The target is a bacterial acylphosphatase.

Target sequence: MENERSGDGSKAGRGWRVEGRVQGVGFRWFVQEKATRLGLAGWVRNEADGSVRVEARGSPEAMARLEEALAVGPPSAEVRGVKEVPSRPVEEGEGFEIRHQGASR

Starting minibinder sequence: SREKLRQGVDKLGDLYLEVKEKGGEKEKNEALKYVRELRKMAREMKLKEVDEALKKLEEIVKKGGTQKAFMKYFFKAFELLR

Structure prediction before any mutation:
Amino acid sequence: MENERSGDGSKAGRGWRVEGRVQGVGFRWFVQEKATRLGLAGWVRNEADGSVRVEARGSPEAMARLEEALAVGPPSAEVRGVKEVPSRPVEEGEGFEIRHQGASR
Amino acid sequence: SREKLRQGVDKLGDLYLEVKEKGGEKEKNEALKYVRELRKMAREMKLKEVDEALKKLEEIVKKGGTQKAFMKYFFKAFELLR
Repeated sequence: MENERSGDGSKAGRGWRVEGRVQGVGFRWFVQEKATRLGLAGWVRNEADGSVRVEARGSPEAMARLEEALAVGPPSAEVRGVKEVPSRPVEEGEGFEIRHQGASR
Repeated sequence: SREKLRQGVDKLGDLYLEVKEKGGEKEKNEALKYVRELRKMAREMKLKEVDEALKKLEEIVKKGGTQKAFMKYFFKAFELLR
């Protein structure tokens, strides 16, 4: 358990930008469901440029499995690419959430 | 069109999350109004199975339900619109 948890600082998050026909197809819910089952914390959001932004923190293996799922997407999606981007730390909360631009804090 | 309906279902998902986050009657009423618009669109397009899935989503918004229950019919709608 301790060795698998990567107590050496490898708990740093990973970030991705997913491109293609990926908005309006249930992508964020797909990501949230997958990430939750993998035990990942983080979030997913639609971006104004039509891409989907994903941030995740957890085990390296869980994050790698999430990346594989992003490349596939839900049935209605057409994923053109998955690009790793500089990650932002997951600020608060321990679950995986869907974010949207219209939400006020 | 089917694309417009897919995009509408995706937006309904956002509205449902607002209901869960804020729990207010305003958010609930907005989500209900929107799903009813989607149902009208589905009926005009003769997509009865889509309308049936949307009806289940409407019931969950109205009466409350788990995110898992919502996801079931949410993804079914996308599958039917593929």

All structures and binding outcomes here are computed predictions, and none has been tested by experiment.

## Mutant 1: D14Y

Binder D14, in helix 1, forms a salt bridge with target R28 and rests against target H100. What does D14Y do?

Result: Predicted binding is reduced, and the starting design remains the template on which substitutions are made. Y14 only grazes target I98. Binder D10 loses its hydrogen bond to the target G26 backbone, while binder F75 gains contact with target P74. The ring probably offers too little to replace the charge pair.

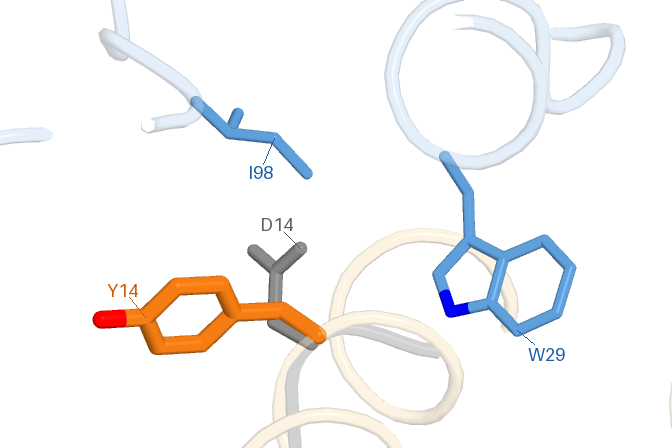
D14Y near target W29 and I98, with the old binder laid onto the new pose, the old side chain gray, the new one orange and target residues blue. The close-ups each come from a single predicted structure, whose polar contacts are dashed; only those that persist from model to model count as bonds in the text.

## Mutant 2: E18M

Binder E18, further along helix 1, hydrogen-bonds to target H100. How does E18M fare?

Result: Predicted binding is essentially unchanged, and the template keeps E18. M18 makes no consistent target contact, and binder D10 loses its hydrogen bond to the target G24 backbone. Neither lost bond appears to be essential.

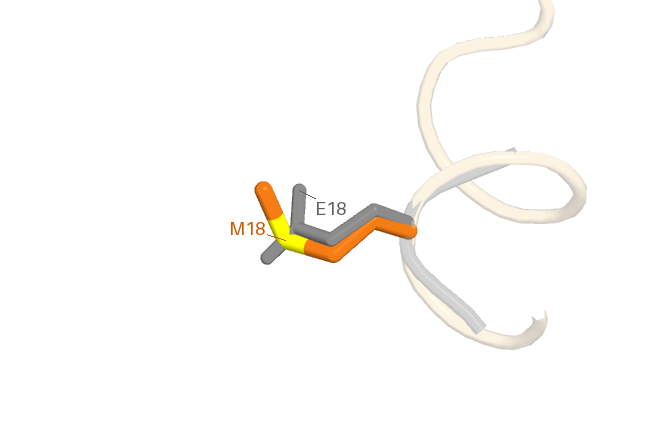
E18M, with the old binder laid onto the new pose and no target residue near enough to draw.

## Mutant 3: D10W and G13F

In helix 1, binder D10 lies against target G24, hydrogen-bonds to the backbone of G24 and G26, and pairs with R28. Binder G13 just brushes target W29. What happens with D10W and G13F together?

Result: This is a far poorer predicted binder, and it is dropped. It cannot be placed reliably on the target. Loss of the aspartate's polar contacts and crowding by the large rings are both plausible causes, but the substitutions cannot be judged separately.

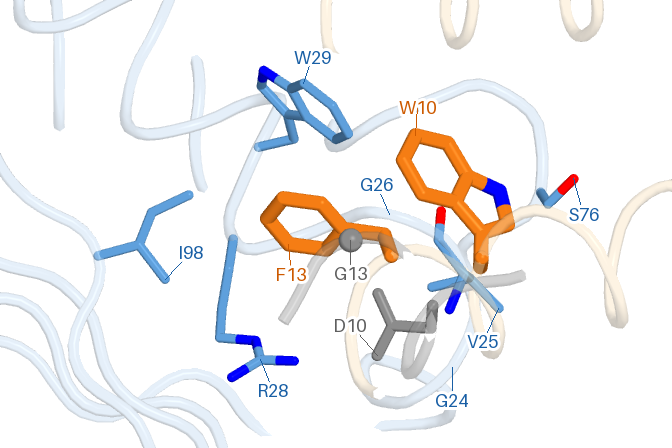
D10W and G13F with target G24, V25, G26, R28, W29, S76 and I98.

## Mutant 4: E18Y and F70V

Binder E18 hydrogen-bonds to target H100, and binder F70, in helix 4, sits against target W29. What comes of combining E18Y and F70V?

Result: Computed binding goes down, so the template stands. Y18 leans on H100, but V70 hardly reaches W29. Binder Q67 loses contact with W29, and binder D10 and F74 lose their respective hydrogen bond and packing with target G26. Looser packing around W29 is a likely cause, though E18Y may contribute.

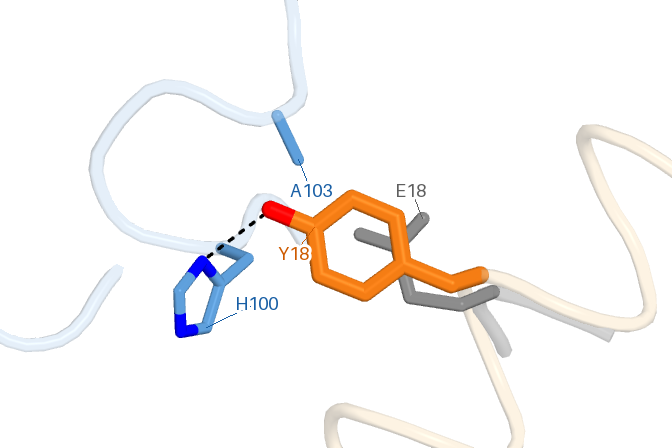
E18Y with target H100 and A103.

## Mutant 5: F74N

The ring of binder F74, in helix 4, lies against target G26 and W29. What is the effect of F74N?

Result: The substitution is predicted to impair binding severely and is not kept. No dependable bound arrangement emerges. A small polar amide is probably ill suited to covering the surface formed by a glycine and a tryptophan.

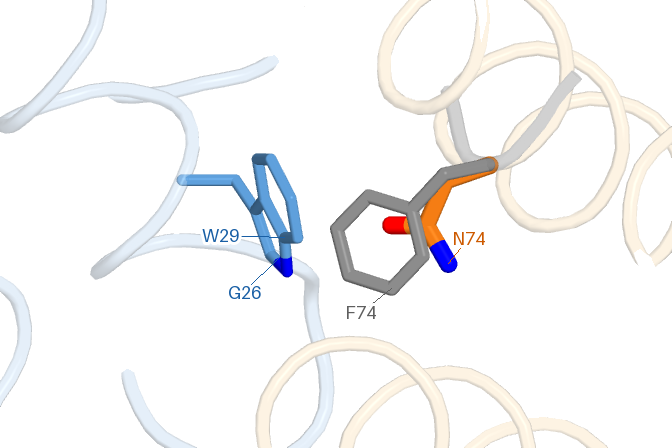
F74N with target G26 and W29.

## Mutant 6: F74V

What if F74V replaces that same ring, which contacts target G26 and W29, with a branched hydrophobic side chain?

Result: The mutant is predicted to bind worse, and F74 stays. Its placement is again uncertain, although the setback is smaller than with asparagine. This suggests that hydrophobicity helps here but cannot replace the ring's reach and flat face.

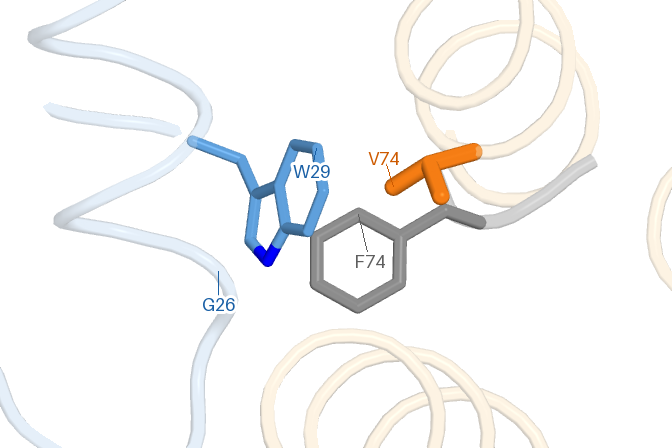
F74V with target G26 and W29.

## Mutant 7: D14G

Binder D14 pairs with target R28 and touches target H100. How does the design respond to D14G?

Result: Predicted binding is reduced, and D14 is retained. G14 only skims target W29 and H100, and binder D10 loses its hydrogen bond to target G24. Binder F75 and E79 gain contacts with target P74 and P75, respectively. As with tyrosine, the missing salt bridge is the likely cost, and glycine may also weaken the helix.

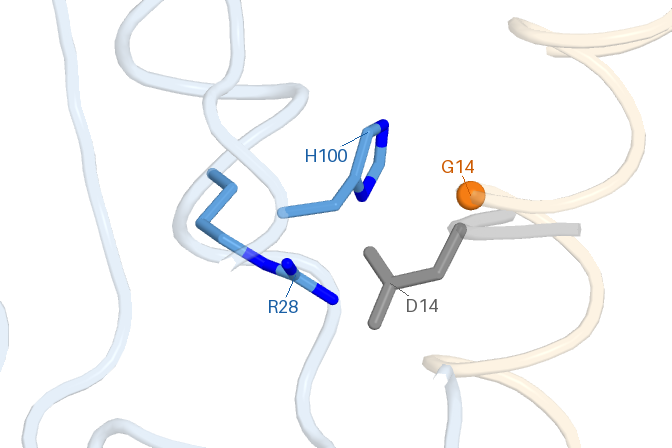
D14G with target R28 and H100.

## Mutant 8: M71R

Binder M71, in helix 4, rests against W29 and E33 on a target helix. What does M71R do?

Result: Predicted binding is improved, and this mutant becomes the template. R71 keeps both contacts, although binder D10 loses its hydrogen bond to target G24. Arginine's long stem can pack much as methionine does, and its positive tip probably complements the negative E33.

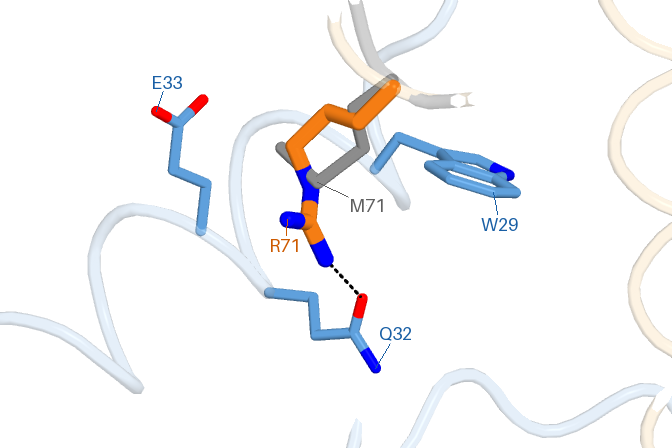
M71R with target W29, Q32 and E33.

## Mutant 9: R71Y

Binder R71 now lies along target W29 and E33. How does R71Y compare?

Result: Computed binding goes down sharply, so R71 stays. Y71 touches the same residues, but binder F75 loses contact with W29. Tyrosine lacks the positive charge, and its rigid ring may disturb the neighboring packing.

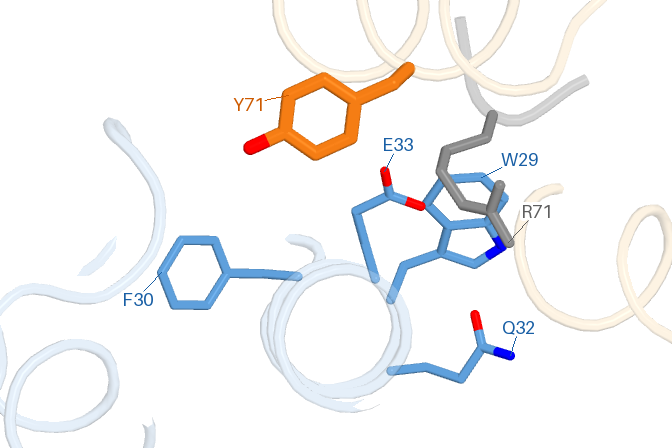
R71Y with target W29, F30, Q32 and E33.

## Mutant 10: E18D and R71E

In this template, binder E18 has no persistent target contact, while binder R71 touches target W29 and E33. What follows from E18D with R71E?

Result: The pair makes a poorer predicted binder and is set aside. D18 also finds no regular partner. E71 still touches W29 but brings its negative charge close to E33. Binder D10 and E79 gain hydrogen bonds to target G24 and S76, respectively. Charge repulsion plausibly outweighs those gains, though an effect of E18D cannot be excluded.

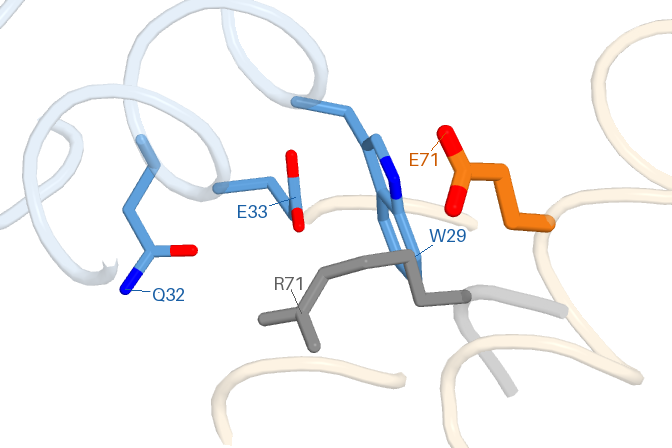
R71E with target W29, Q32 and E33.

## Mutant 11: F75Q

Binder F75, in helix 4, meets the rings of target W29 and F30. What happens with F75Q?

Result: The mutant is predicted to bind worse, leaving the template as it is. Q75 holds no stable target contact, and binder R71 now sits near the similarly charged target R37. The aromatic patch probably prefers a nonpolar partner.

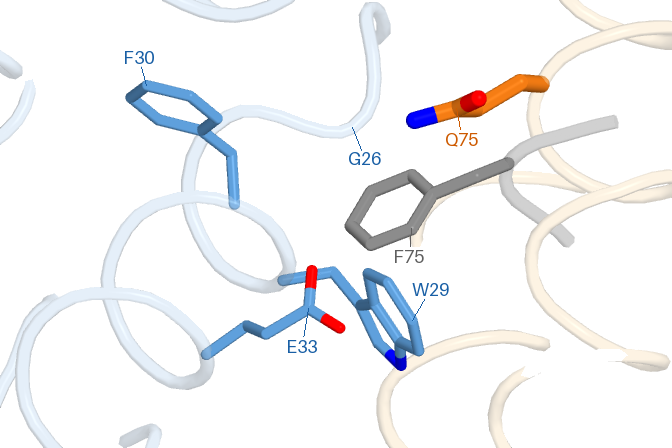
F75Q with target G26, W29, F30 and E33.

## Mutant 12: F74Y

Binder F74 covers target G26 and W29. What does adding a hydroxyl through F74Y do?

Result: It is predicted to impair binding, and the template keeps F74. Y74 retains W29 but loses G26, and the hydrogen bond from binder D10 to G26 also disappears. The hydroxyl may be hard to accommodate so close to the target loop.

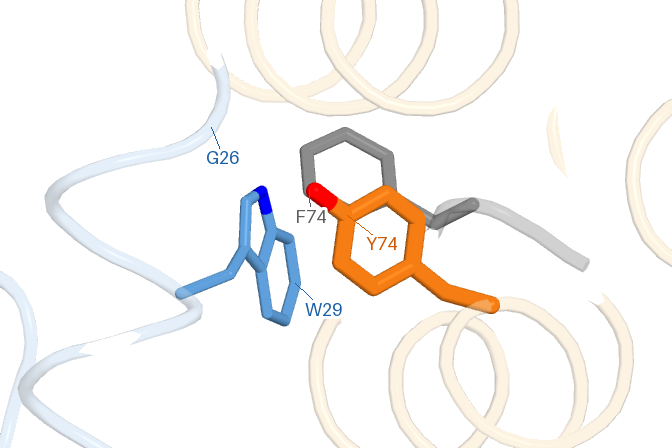
F74Y with target G26 and W29.

## Mutant 13: F75L

Binder F75 contacts target W29 and F30. How does F75L, which trades the ring for an aliphatic side chain, fare?

Result: This is a far better predicted binder and becomes the template. L75 keeps both contacts and adds target E33. Binder R71 gains packing against target Q32, while binder D14 loses contact with target H100. Leucine preserves the nonpolar character, and its smaller size may let helix 4 settle more snugly against the target helix.

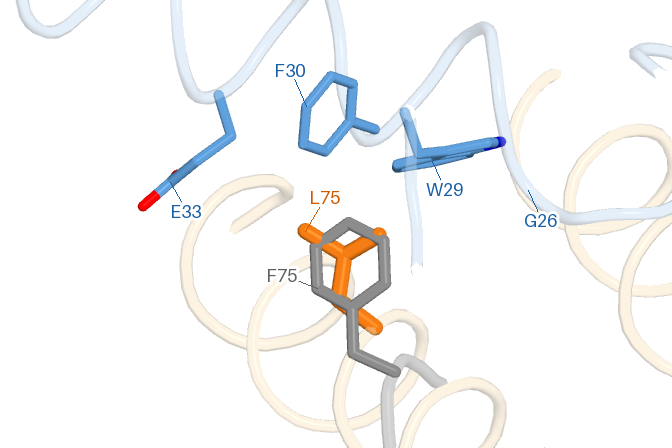
F75L with target G26, W29, F30 and E33.

## Mutant 14: L75R

Binder L75 sits against target W29, F30 and E33. What is the effect of L75R?

Result: Predicted binding is greatly reduced, so L75 stays. The binder shifts on the target, and R75 finds no lasting contact. Binder R71 loses its packing with target Q32, as does binder R82 with target P75. Even with E33 nearby, a long charged side chain seems unsuited to this largely hydrophobic spot.

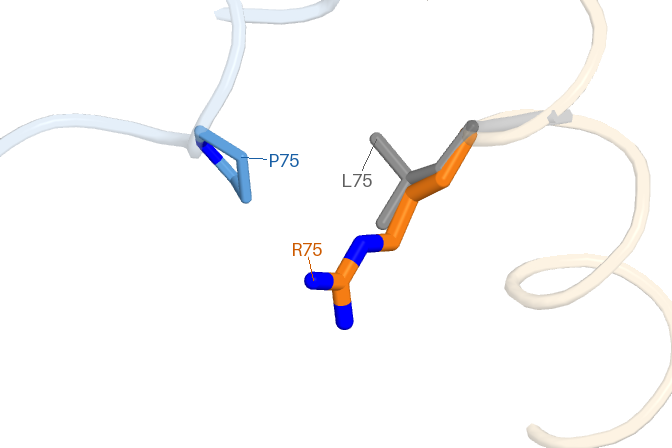
L75R with target P75, the old binder laid onto the new pose.

## Mutant 15: E21R and F78M

Binder E21, in helix 1, only grazes target H100, while binder F78, in helix 4, lies on target loop residues V25 and G26. What do E21R and F78M do together?

Result: Computed binding goes up, and both substitutions enter the template. Binder R21 still only grazes H100, M78 keeps V25 and G26, and binder R6 gains contacts with target V25 and S76. Flexible methionine may fit the loop more easily, but the charge reversal could also matter, so neither substitution can be credited alone.

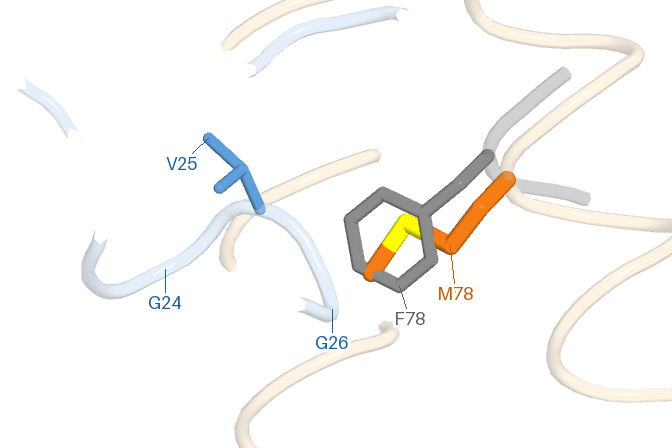
F78M with target G24, V25 and G26.

## Mutant 16: E79V

Binder E79, in helix 4, makes only glancing contact with target P75. What does E79V do?

Result: Predicted binding is about the same, and the template keeps E79. V79 has equally little contact with P75, suggesting that this position lies at the margin of the interface.

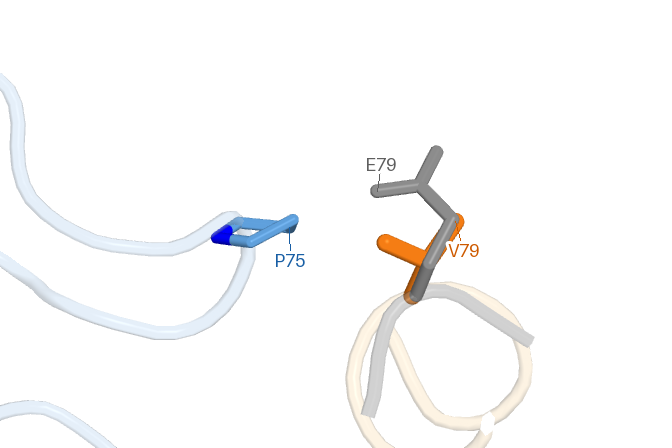
E79V with target P75.

## Which design comes out best?

The last template carries E21R, M71R, F75L and F78M. It is predicted to bind far better than the starting design, and its interface is modelled with confidence.

Final sequence: SREKLRQGVDKLGDLYLEVKRKGGEKEKNEALKYVRELRKMAREMKLKEVDEALKKLEEIVKKGGTQKAFRKYFLKAMELLR

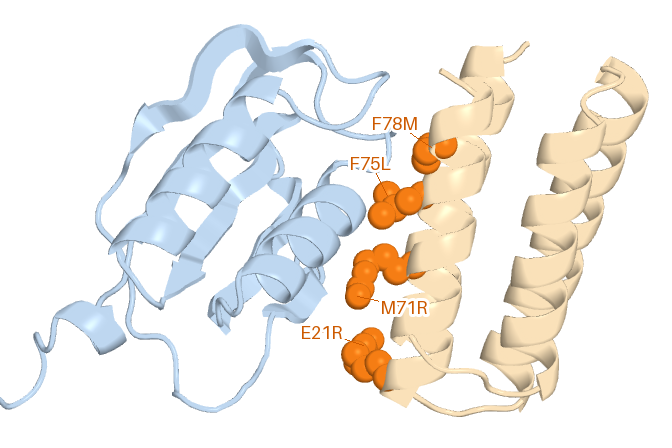
The whole final complex, with the target pale blue, the binder pale orange and side chains that differ from the start as orange spheres.

## What does this target want from a binder?

The predictions favor close packing around target W29, which binder Y16, L17, Q67, F70, R71, F74 and L75 all touch. At binder position 74, phenylalanine spans target G26 and W29 and is preferred to asparagine, valine and tyrosine. At 75, leucine suits target W29 and F30 much better than phenylalanine, while glutamine and arginine are disfavored. Binder M78 covers target V25 and G26, though its predicted benefit is seen only together with E21R.

Around this core, the predictions favor complementary charges. Arginine is the best residue tried at binder position 71, and in the final model it forms a salt bridge with target E33 and a hydrogen bond with Q32. Binder D10 and D14 both pair with target R28, and D10 also hydrogen-bonds to the target G26 backbone.

The predictions argue against removing those aspartates, placing glutamate or tyrosine at 71, or putting polar side chains at 74 and 75. Binder positions 18 and 79 appear more tolerant, each accepting a nonpolar replacement with little change in predicted binding.